Mutations in a minibinder and their predicted effects

The target is the Pyridoxamine 5'-phosphate oxidase putative domain-containing protein from Bacillota.

Target sequence: MFQRQPTKAQQTKDILERGTILHMGLMDEDGFFIQPVSYGYSFSEERIVLYFCGEKKGRKFQVYQQEPNVSVLIDHLSGYRIDKDHYVPCFESLRANGVVREVNGKEKEKALFSLLEHCGFDQQLISFDNILLDQKLGFYSIDLKDVITKKNM

Starting binder sequence: MKKLRGMTFKQAVKYTFRFIIRKAQGDDGDDDDINENEHTDVVDEMLDKLTEEQQKQLSEIYIFYKIAGASKDDIYNKLIEFLNQ

This is the structural model for those sequences.
Amino acid sequence: MFQRQPTKAQQTKDILERGTILHMGLMDEDGFFIQPVSYGYSFSEERIVLYFCGEKKGRKFQVYQQEPNVSVLIDHLSGYRIDKDHYVPCFESLRANGVVREVNGKEKEKALFSLLEHCGFDQQLISFDNILLDQKLGFYSIDLKDVITKKNM
Amino acid sequence: MKKLRGMTFKQAVKYTFRFIIRKAQGDDGDDDDINENEHTDVVDEMLDKLTEEQQKQLSEIYIFYKIAGASKDDIYNKLIEFLNQ
């Protein structure tokens, strides 16, 4: 009985789970820039959502308020291997597009839960309610579309 | 963020106390410069006043607000609020 290859959905979830930094491509009047953030995620076969937070100030915050369609990248390099006398990278990546939207209410709670879980915080040690009440923090979602994955292992 | 995630528990707690001491003294320097040897006597005294669980909670608060991009003043206020409970 052979092992089955993972499905595309399973490969996508694995990339999200192993990734640590979400790189967002943003644009304003002064040009294009990349904003790296820690993230959480929600995954199903029909819908992939990234969650992140940030302080409500600065250049990035001004862009988020416009609810922009952004480009995203999550990747992981596990190392290199030798293939016929040359090195090849062992990597995986996820690229997608989506609209950045601020989340509130129950979706804000889900965003925080997902962020803490993915980033490895001990939720028994951190005050969930105190973070949710901090009005200086914004919580955001990106519903992913046009997802492209690549794996070279 | 990578620096903070790579720390042992004790390194993270001591780093957090050194940040608190710098802010309490009005030091506006870069907290990425925090030397592992600075304020050792005060850090050890502060550690002795907290349980291990409280030490863990303090460092988790620091790390979370740091990755959220909170200002040094806001992080300090959150840490002091915790210590005064």
């Amino acid at each position: 009985m052979f092992q089955r290859q993972p499905t595309k959905a399973q490969q996508t979830k694995d990339i999200l789970e192993r990734g640590t930094i979400l790189h967002m491509g943003l644009m304003d009047e002064d040009g294009f820039f990349i904003q790296p953030v820690s993230y959480g995620y929600s995954f199903s076969e029909e819908r992939i959502v990234l969650y992140f937070c940030g302080e409500k100030k600065g250049r990035k915050f001004q862009v988020y308020q416009q609810e922009p369609n952004v480009s995203v990248l999550i990747d992981h390099l596990s190392g290199y291997r030798i293939d016929k006398d040359h090195y090849v990278p062992c990597f995986e990546s996820l690229r997608a597009n989506g609209v950045v939207r601020e989340v509130n209410g129950k979706e804000k709670e889900k965003a925080l839960f997902s962020l803490l879980e993915h980033c490895g915080f001990d939720q028994q040690l951190i005050s969930f309610d105190n973070i949710l009440l901090d009005q200086k923090l914004g919580f955001y979602s990106i519903d992913l579309k046009d997802v492209i994955t690549k794996k070279n292992m | 963020m990578k620096k903070l995630r790579g720390m042992t528990f004790k390194q993270a707690v001591k780093y957090t106390f050194r940040f608190i001491i710098r802010k309490a003294q009005g030091d506006d320097g870069d907290d990425d410069d925090i030397n592992e040897n600075e304020h050792t006597d005060v850090v050890d005294e502060m550690l002795d006043k907290l349980t291990e669980e409280q030490q863990k909670q303090l460092s988790e608060i620091y790390i979370f607000y740091k990755i959220a991009g909170a200002s040094k003043d806001d992080i300090y206020n959150k840490l002091i609020e915790f210590l005064n409970q």

Every structure and every effect on binding described here comes from computation, not experiment.

The starting binder is the first reference, the design to beat. The first mutation is Tyr65 to Val, in the binder's third helix, where the tyrosine rests against the target's Ile131 and Leu137. Swap in valine and the predicted result is a far weaker binder. The variant cannot be placed reliably on the target, so its contacts are unknown. Valine is hydrophobic, but it is probably too short to cover the surface that the ring does.

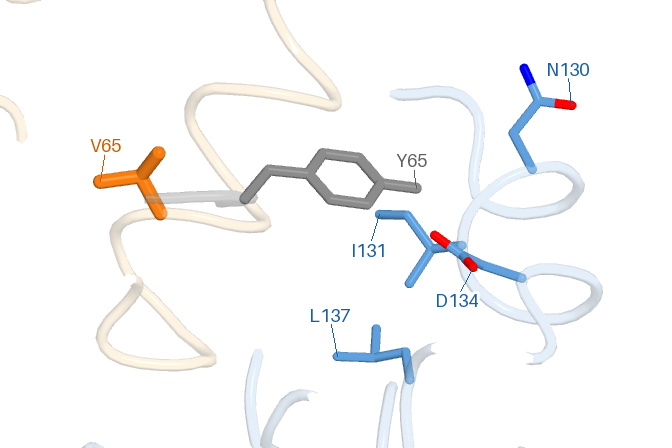
Tyr65 to Val, with the old side chain in gray, the new one in orange, and target residues Asn130, Ile131, Asp134 and Leu137 in blue. In every panel, a dashed line is a polar contact in that particular model; the text goes by what most predictions agree on, which may be fewer bonds.

The next design changes Tyr65 to Lys, offering the target's Ile131 and Leu137 a long, flexible chain with a positive tip. This variant's engagement with the target is predicted to fade sharply, and no dependable bound arrangement emerges. Length alone seems a poor substitute for a broad, rigid ring.

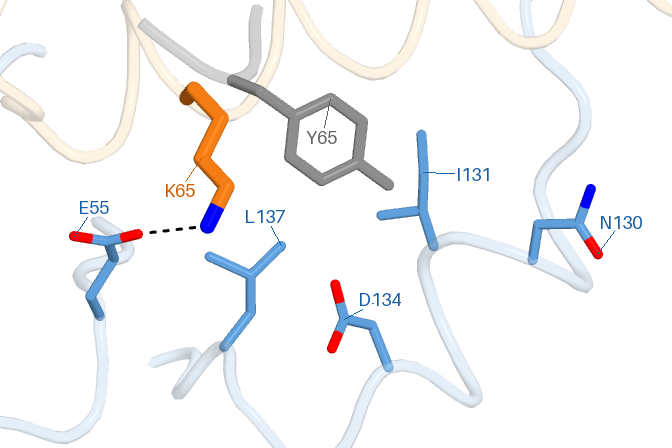
Tyr65 to Lys, with target residues Glu55, Ile131, Asp134 and Leu137.

Tyr65 to Asn puts a small polar amide where the ring meets the same two target side chains. Against the target, this makes for a far worse binder in the prediction. Its placement is uncertain, but the result suggests that an ability to form hydrogen bonds, which asparagine shares with tyrosine, is not enough here.

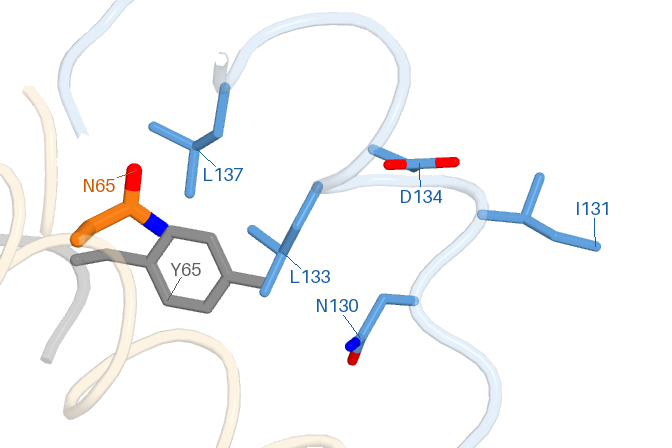
Tyr65 to Asn, with target residues Ile131, Leu133, Asp134 and Leu137.

Met1 to Ser alters the binder's opening loop, where the methionine has no consistent contact with the target. The mutation makes computed binding essentially no different. Serine finds no lasting partner either, so there is presumably little to gain or lose, and the reference keeps methionine.

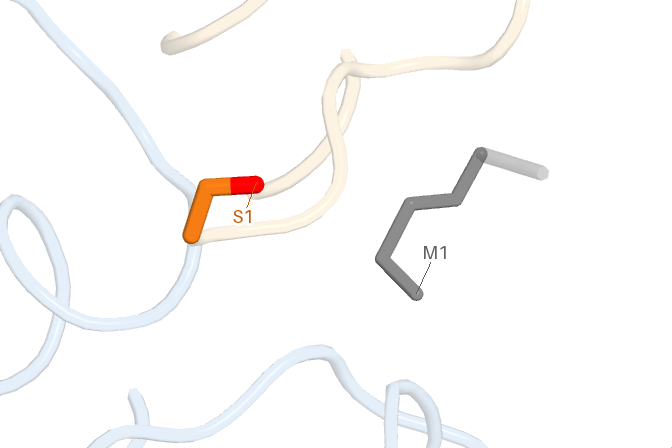
Met1 to Ser, with the old binder overlaid on the new pose and no target residue near enough to draw.

In the same loop, Arg5 to Glu reverses the charge of a residue that only grazes the target's Thr20 and Cys119. Carrying glutamate, the binder is predicted to bind about as well as the reference. The glancing contacts disappear, while the binder's Glu60 settles against the target's Asp122. The arginine apparently contributes little in this arrangement, and the mutation is not kept.

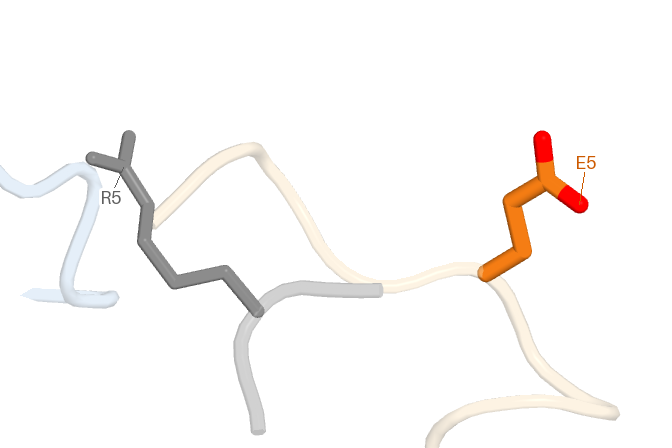
Arg5 to Glu, with the old binder overlaid on the new pose and no target residue within drawing range.

Back on the third helix, Tyr65 to Thr replaces the ring lying on the target's Ile131 and Leu137 with a short, branched side chain bearing a hydroxyl. With threonine swapped in, the binder is expected to end up weaker, and its position on the target is unresolved. Lost ring packing is again the likely cause, though the contacts do not explain why threonine costs less than the similarly shaped valine.

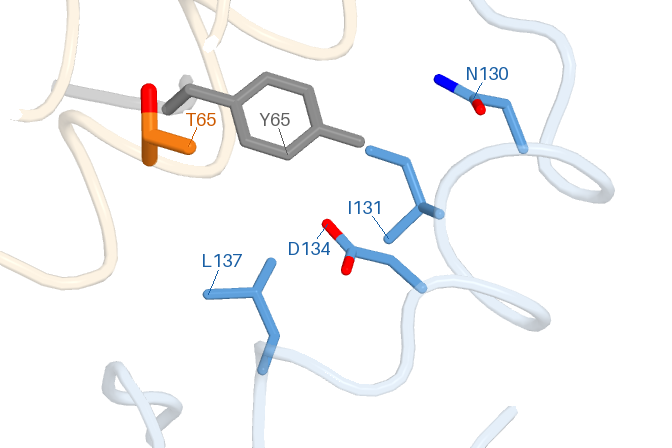
Tyr65 to Thr, with target residues Asn130, Ile131, Asp134 and Leu137.

Tyr65 to Arg presents that same hydrophobic pair with a long side chain ending in a flat, charged group. The variant's modelled engagement fades, though less steeply than with lysine. There is no trustworthy complex to inspect. Arginine's flat end may partly imitate a ring, but tyrosine outranks all these replacements and stays.

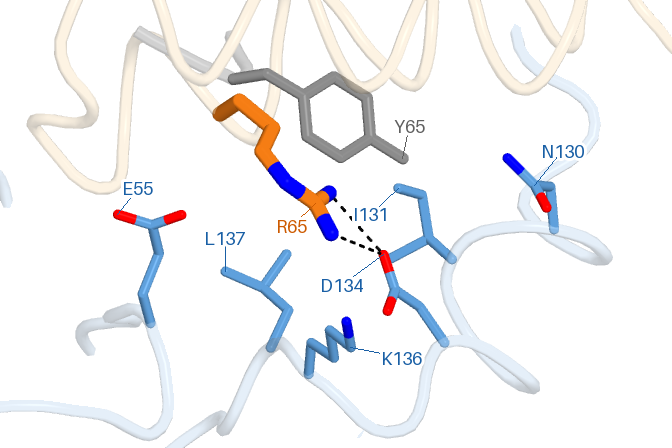
Tyr65 to Arg, with target residues Glu55, Ile131, Asp134, Lys136 and Leu137.

Two residues along the helix, Ile67 to Lys changes a side chain that sits against the target's Ser38 and Phe121. Lysine makes for a far worse predicted binder, one with no well-defined position on the target. A plausible reason is that it gives up nonpolar contact with the phenylalanine and asks a charged group to shed its surrounding water.

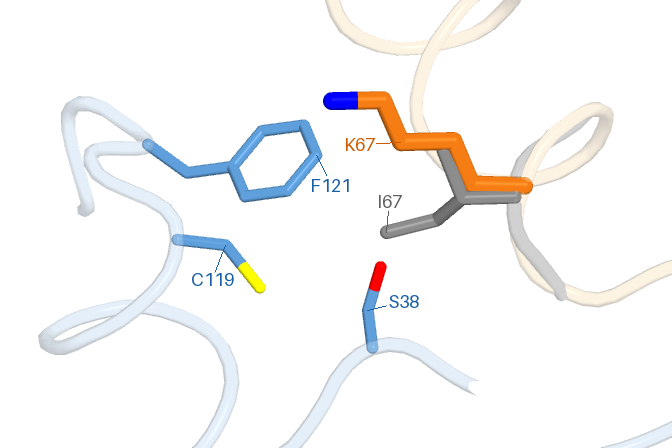
Ile67 to Lys, with the variant overlaid on the earlier design's pose beside target residues Ser38, Cys119 and Phe121.

Asp74 to Trp lies in the binder's fourth helix. The aspartate has mixed surroundings, forming a salt bridge with the target's Lys136 while sitting near the like charge of the target's Glu55. The mutation makes predicted binding weaker and leaves the bound geometry uncertain. Tryptophan removes the repulsion, but the lost salt bridge or the added bulk may outweigh that relief.

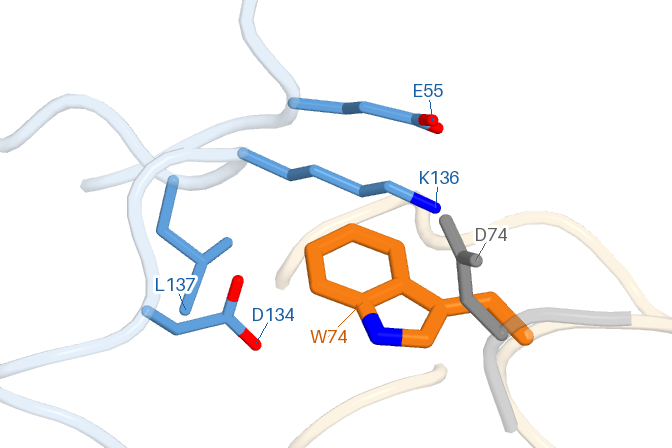
Asp74 to Trp, with target residues Glu55, Asp134, Lys136 and Leu137.

Glu45 to Lys reverses a charge in the binder's second helix, at a position with no regular partner on the target. Carrying this mutation, the binder is essentially unchanged in computed binding. Lysine makes no stable contact either, which probably explains the indifference. The starting binder remains the reference.

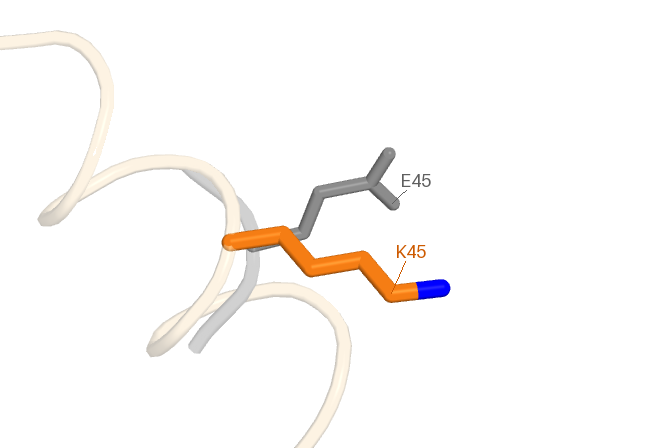
Glu45 to Lys, with no target residue close enough to show.

Glu60 to Ser shortens a side chain in the third helix that leans on the target's Phe121 and hydrogen bonds to the backbone of its Asp122. Swap in serine and the binder ends up far stronger in the prediction. This design becomes the reference, and the following mutations build on it.

The binder shifts on the target. Its Ser60 hydrogen bonds to the target backbone at Leu125 and Ser127 and nestles against the target's Ile126 and Ile131. Elsewhere, binder Leu4 meets target Phe121, binder Phe9 meets target Leu125, and binder Glu53 hydrogen bonds to target Ser127. In exchange, the binder's Gln57 and Phe64 leave the target's Leu125 and Phe121, respectively, and its Asp74 loses the salt bridge to target Lys136. The small, neutral serine probably lets the helix sit against this stretch of the target in a way glutamate prevents, so the gain may belong to the whole rearrangement.

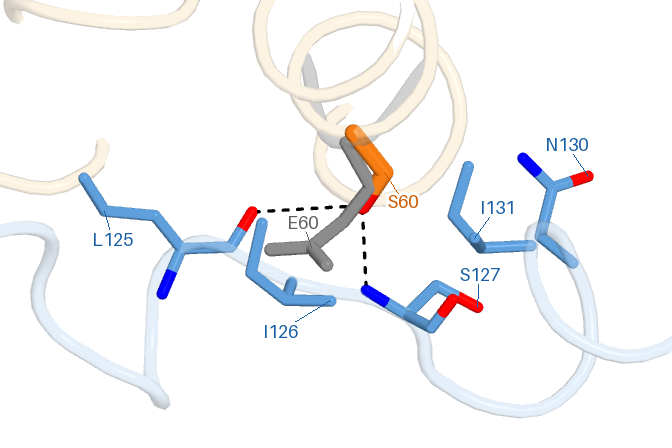
Glu60 to Ser, with the old binder overlaid on the new pose beside target residues Leu125, Ile126, Ser127 and Ile131.

Lys2 to Asn removes a charge from the opening loop, where the lysine has no persistent contact with the target. The variant's predicted engagement holds about steady. Asparagine also stays unengaged, and although the binder's Ile67 loses touch with the target's Leu115, that seems to cost little. The reference keeps lysine.

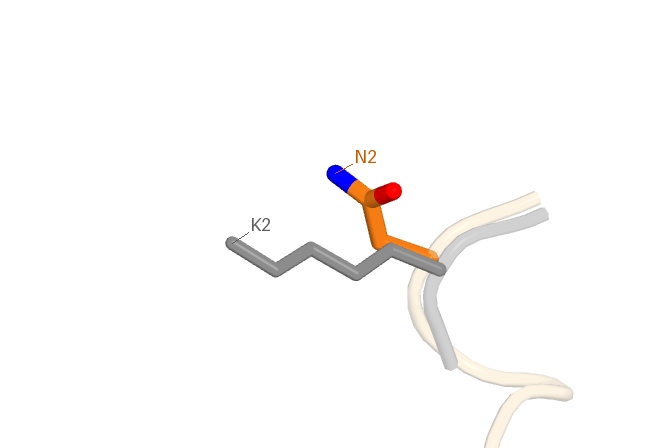
Lys2 to Asn, with no target residue near enough to appear.

Gln57 to Leu changes a third-helix residue that now lies against the target's Ser127 and Asn130 and hydrogen bonds to the latter through its own backbone. Leucine makes for a worse binder in the computed comparison. It touches both target residues, but the hydrogen bond is gone. The bond from binder Glu53 to target Ser127 also disappears, as does contact between binder Tyr65 and target Glu55. This polar patch likely suits an amide better than a hydrocarbon, and glutamine stays.

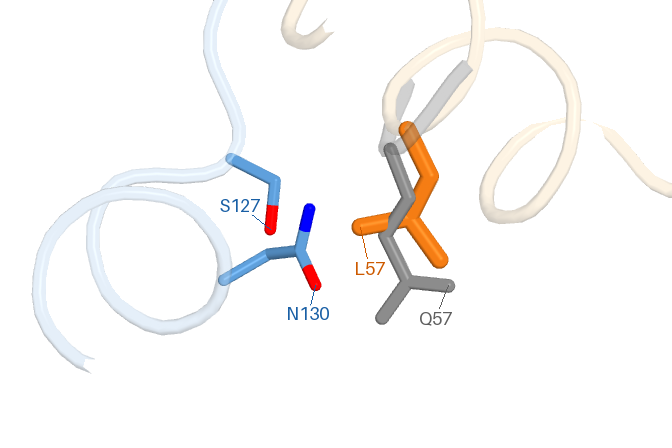
Gln57 to Leu, with target residues Ser127 and Asn130.

In the binder's first helix, Phe9 to Leu replaces a ring resting on the target's Leu125 with a smaller hydrophobic side chain. The mutation makes predicted binding stronger, and this design becomes the reference. Leucine keeps the contact, while the binder's Lys56 and Ser60 lose their packing and hydrogen bond, respectively, with that same target residue. The backbone hydrogen bond from binder Gln57 to target Asn130 also goes. Leucine may fit more comfortably, but the contacts alone do not explain the gain.

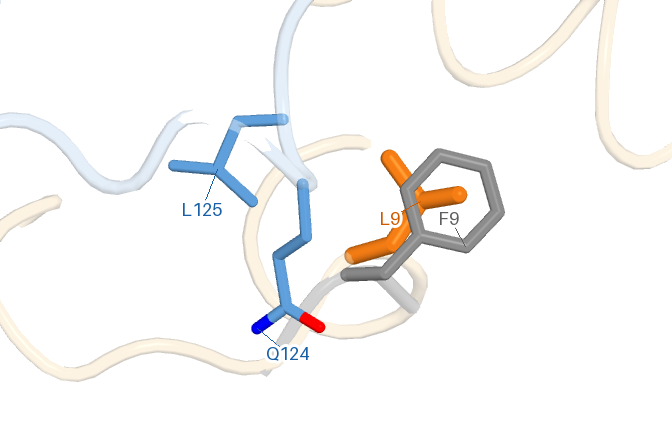
Phe9 to Leu, with target residues Gln124 and Leu125.

Ile67 to Asn alters a third-helix side chain that, in the current reference, is tucked against the target's Cys53, Cys119 and Phe121. Carrying asparagine, the binder is severely impaired in predicted binding and cannot be positioned with confidence. Together with the earlier lysine result, this suggests that these largely nonpolar surroundings disfavor polar groups, charged or not. Isoleucine stays.

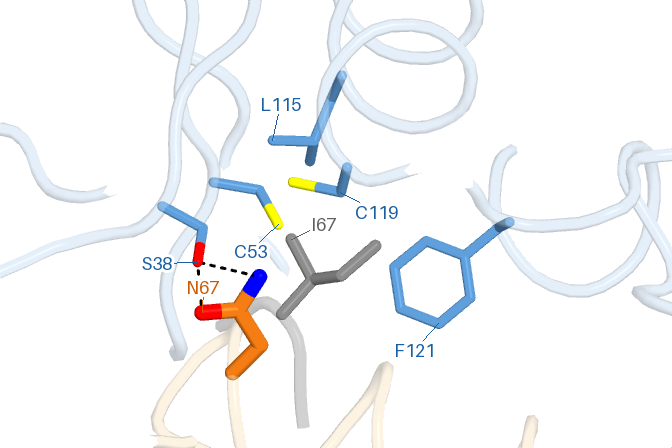
Ile67 to Asn, with target residues Cys53, Leu115, Cys119 and Phe121.

Ser59 to Phe, also in the third helix, puts a large ring in place of a hydroxyl that hydrogen bonds to the backbone of the target's Leu125. Swap in phenylalanine and the design is expected to bind much like the reference. The ring lies on the target's Leu125 and Ile126. Binder Lys56 regains target Leu125 and hydrogen bonds to the backbone of target Gln124, while binder Gln57 recovers its bond to target Asn130. However, the binder's Ala12 and Ile63 both lose target Leu125, and Ile63 also loses target Ile126. Gains and losses appear to cancel, and serine is retained.

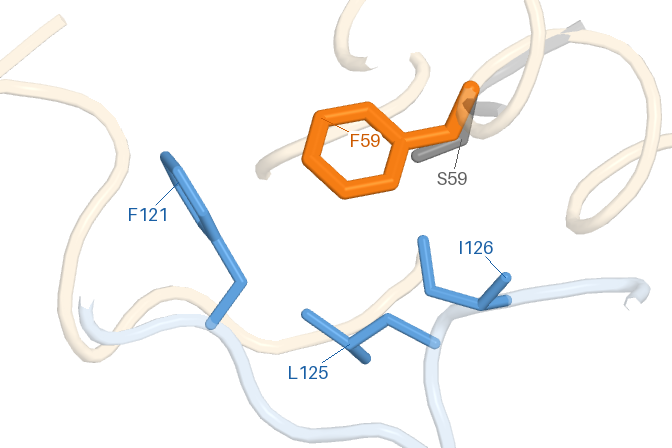
Ser59 to Phe, with target residues Phe121, Leu125 and Ile126.

The best design overall carries Glu60 to Ser and Phe9 to Leu. It is predicted to bind far better than the start, and its interface is modelled with confidence.

Final binder sequence: MKKLRGMTLKQAVKYTFRFIIRKAQGDDGDDDDINENEHTDVVDEMLDKLTEEQQKQLSSIYIFYKIAGASKDDIYNKLIEFLNQ

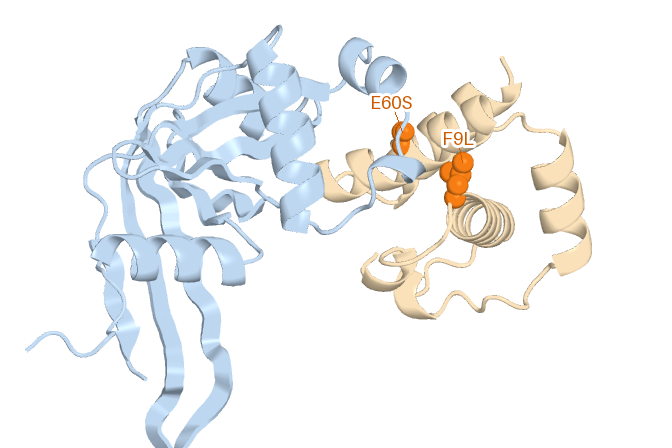
The whole final complex, with the target in pale blue, the binder in pale orange, and the binder's changed side chains, Leu9 and Ser60, as orange spheres.

The predictions favor a binder whose third helix brings hydrophobic side chains to the target's nonpolar surface. Binder position 65 prefers tyrosine, which in the final model touches the target's Glu55 and Leu137 and hydrogen bonds to its Asp134. Position 67 prefers isoleucine, set against the target's Cys53, Cys119 and Phe121. The binder's Ile63 and Phe64 extend this hydrophobic face, though neither is tested by mutation.

Along the target stretch from Leu125 to Ile131, the predictions favor a small hydrogen-bonding serine at binder position 60, a polar glutamine at 57, and leucine over phenylalanine at 9. Position 59 accepts either serine or phenylalanine, and the mutations tried at 1, 2, 5 and 45 matter little in the designs where they are made. The changes to avoid, by these predictions, are small or positively charged replacements at 65, polar or charged groups at 67, glutamate at 60, leucine at 57, and a bulky tryptophan among the target charges around binder position 74.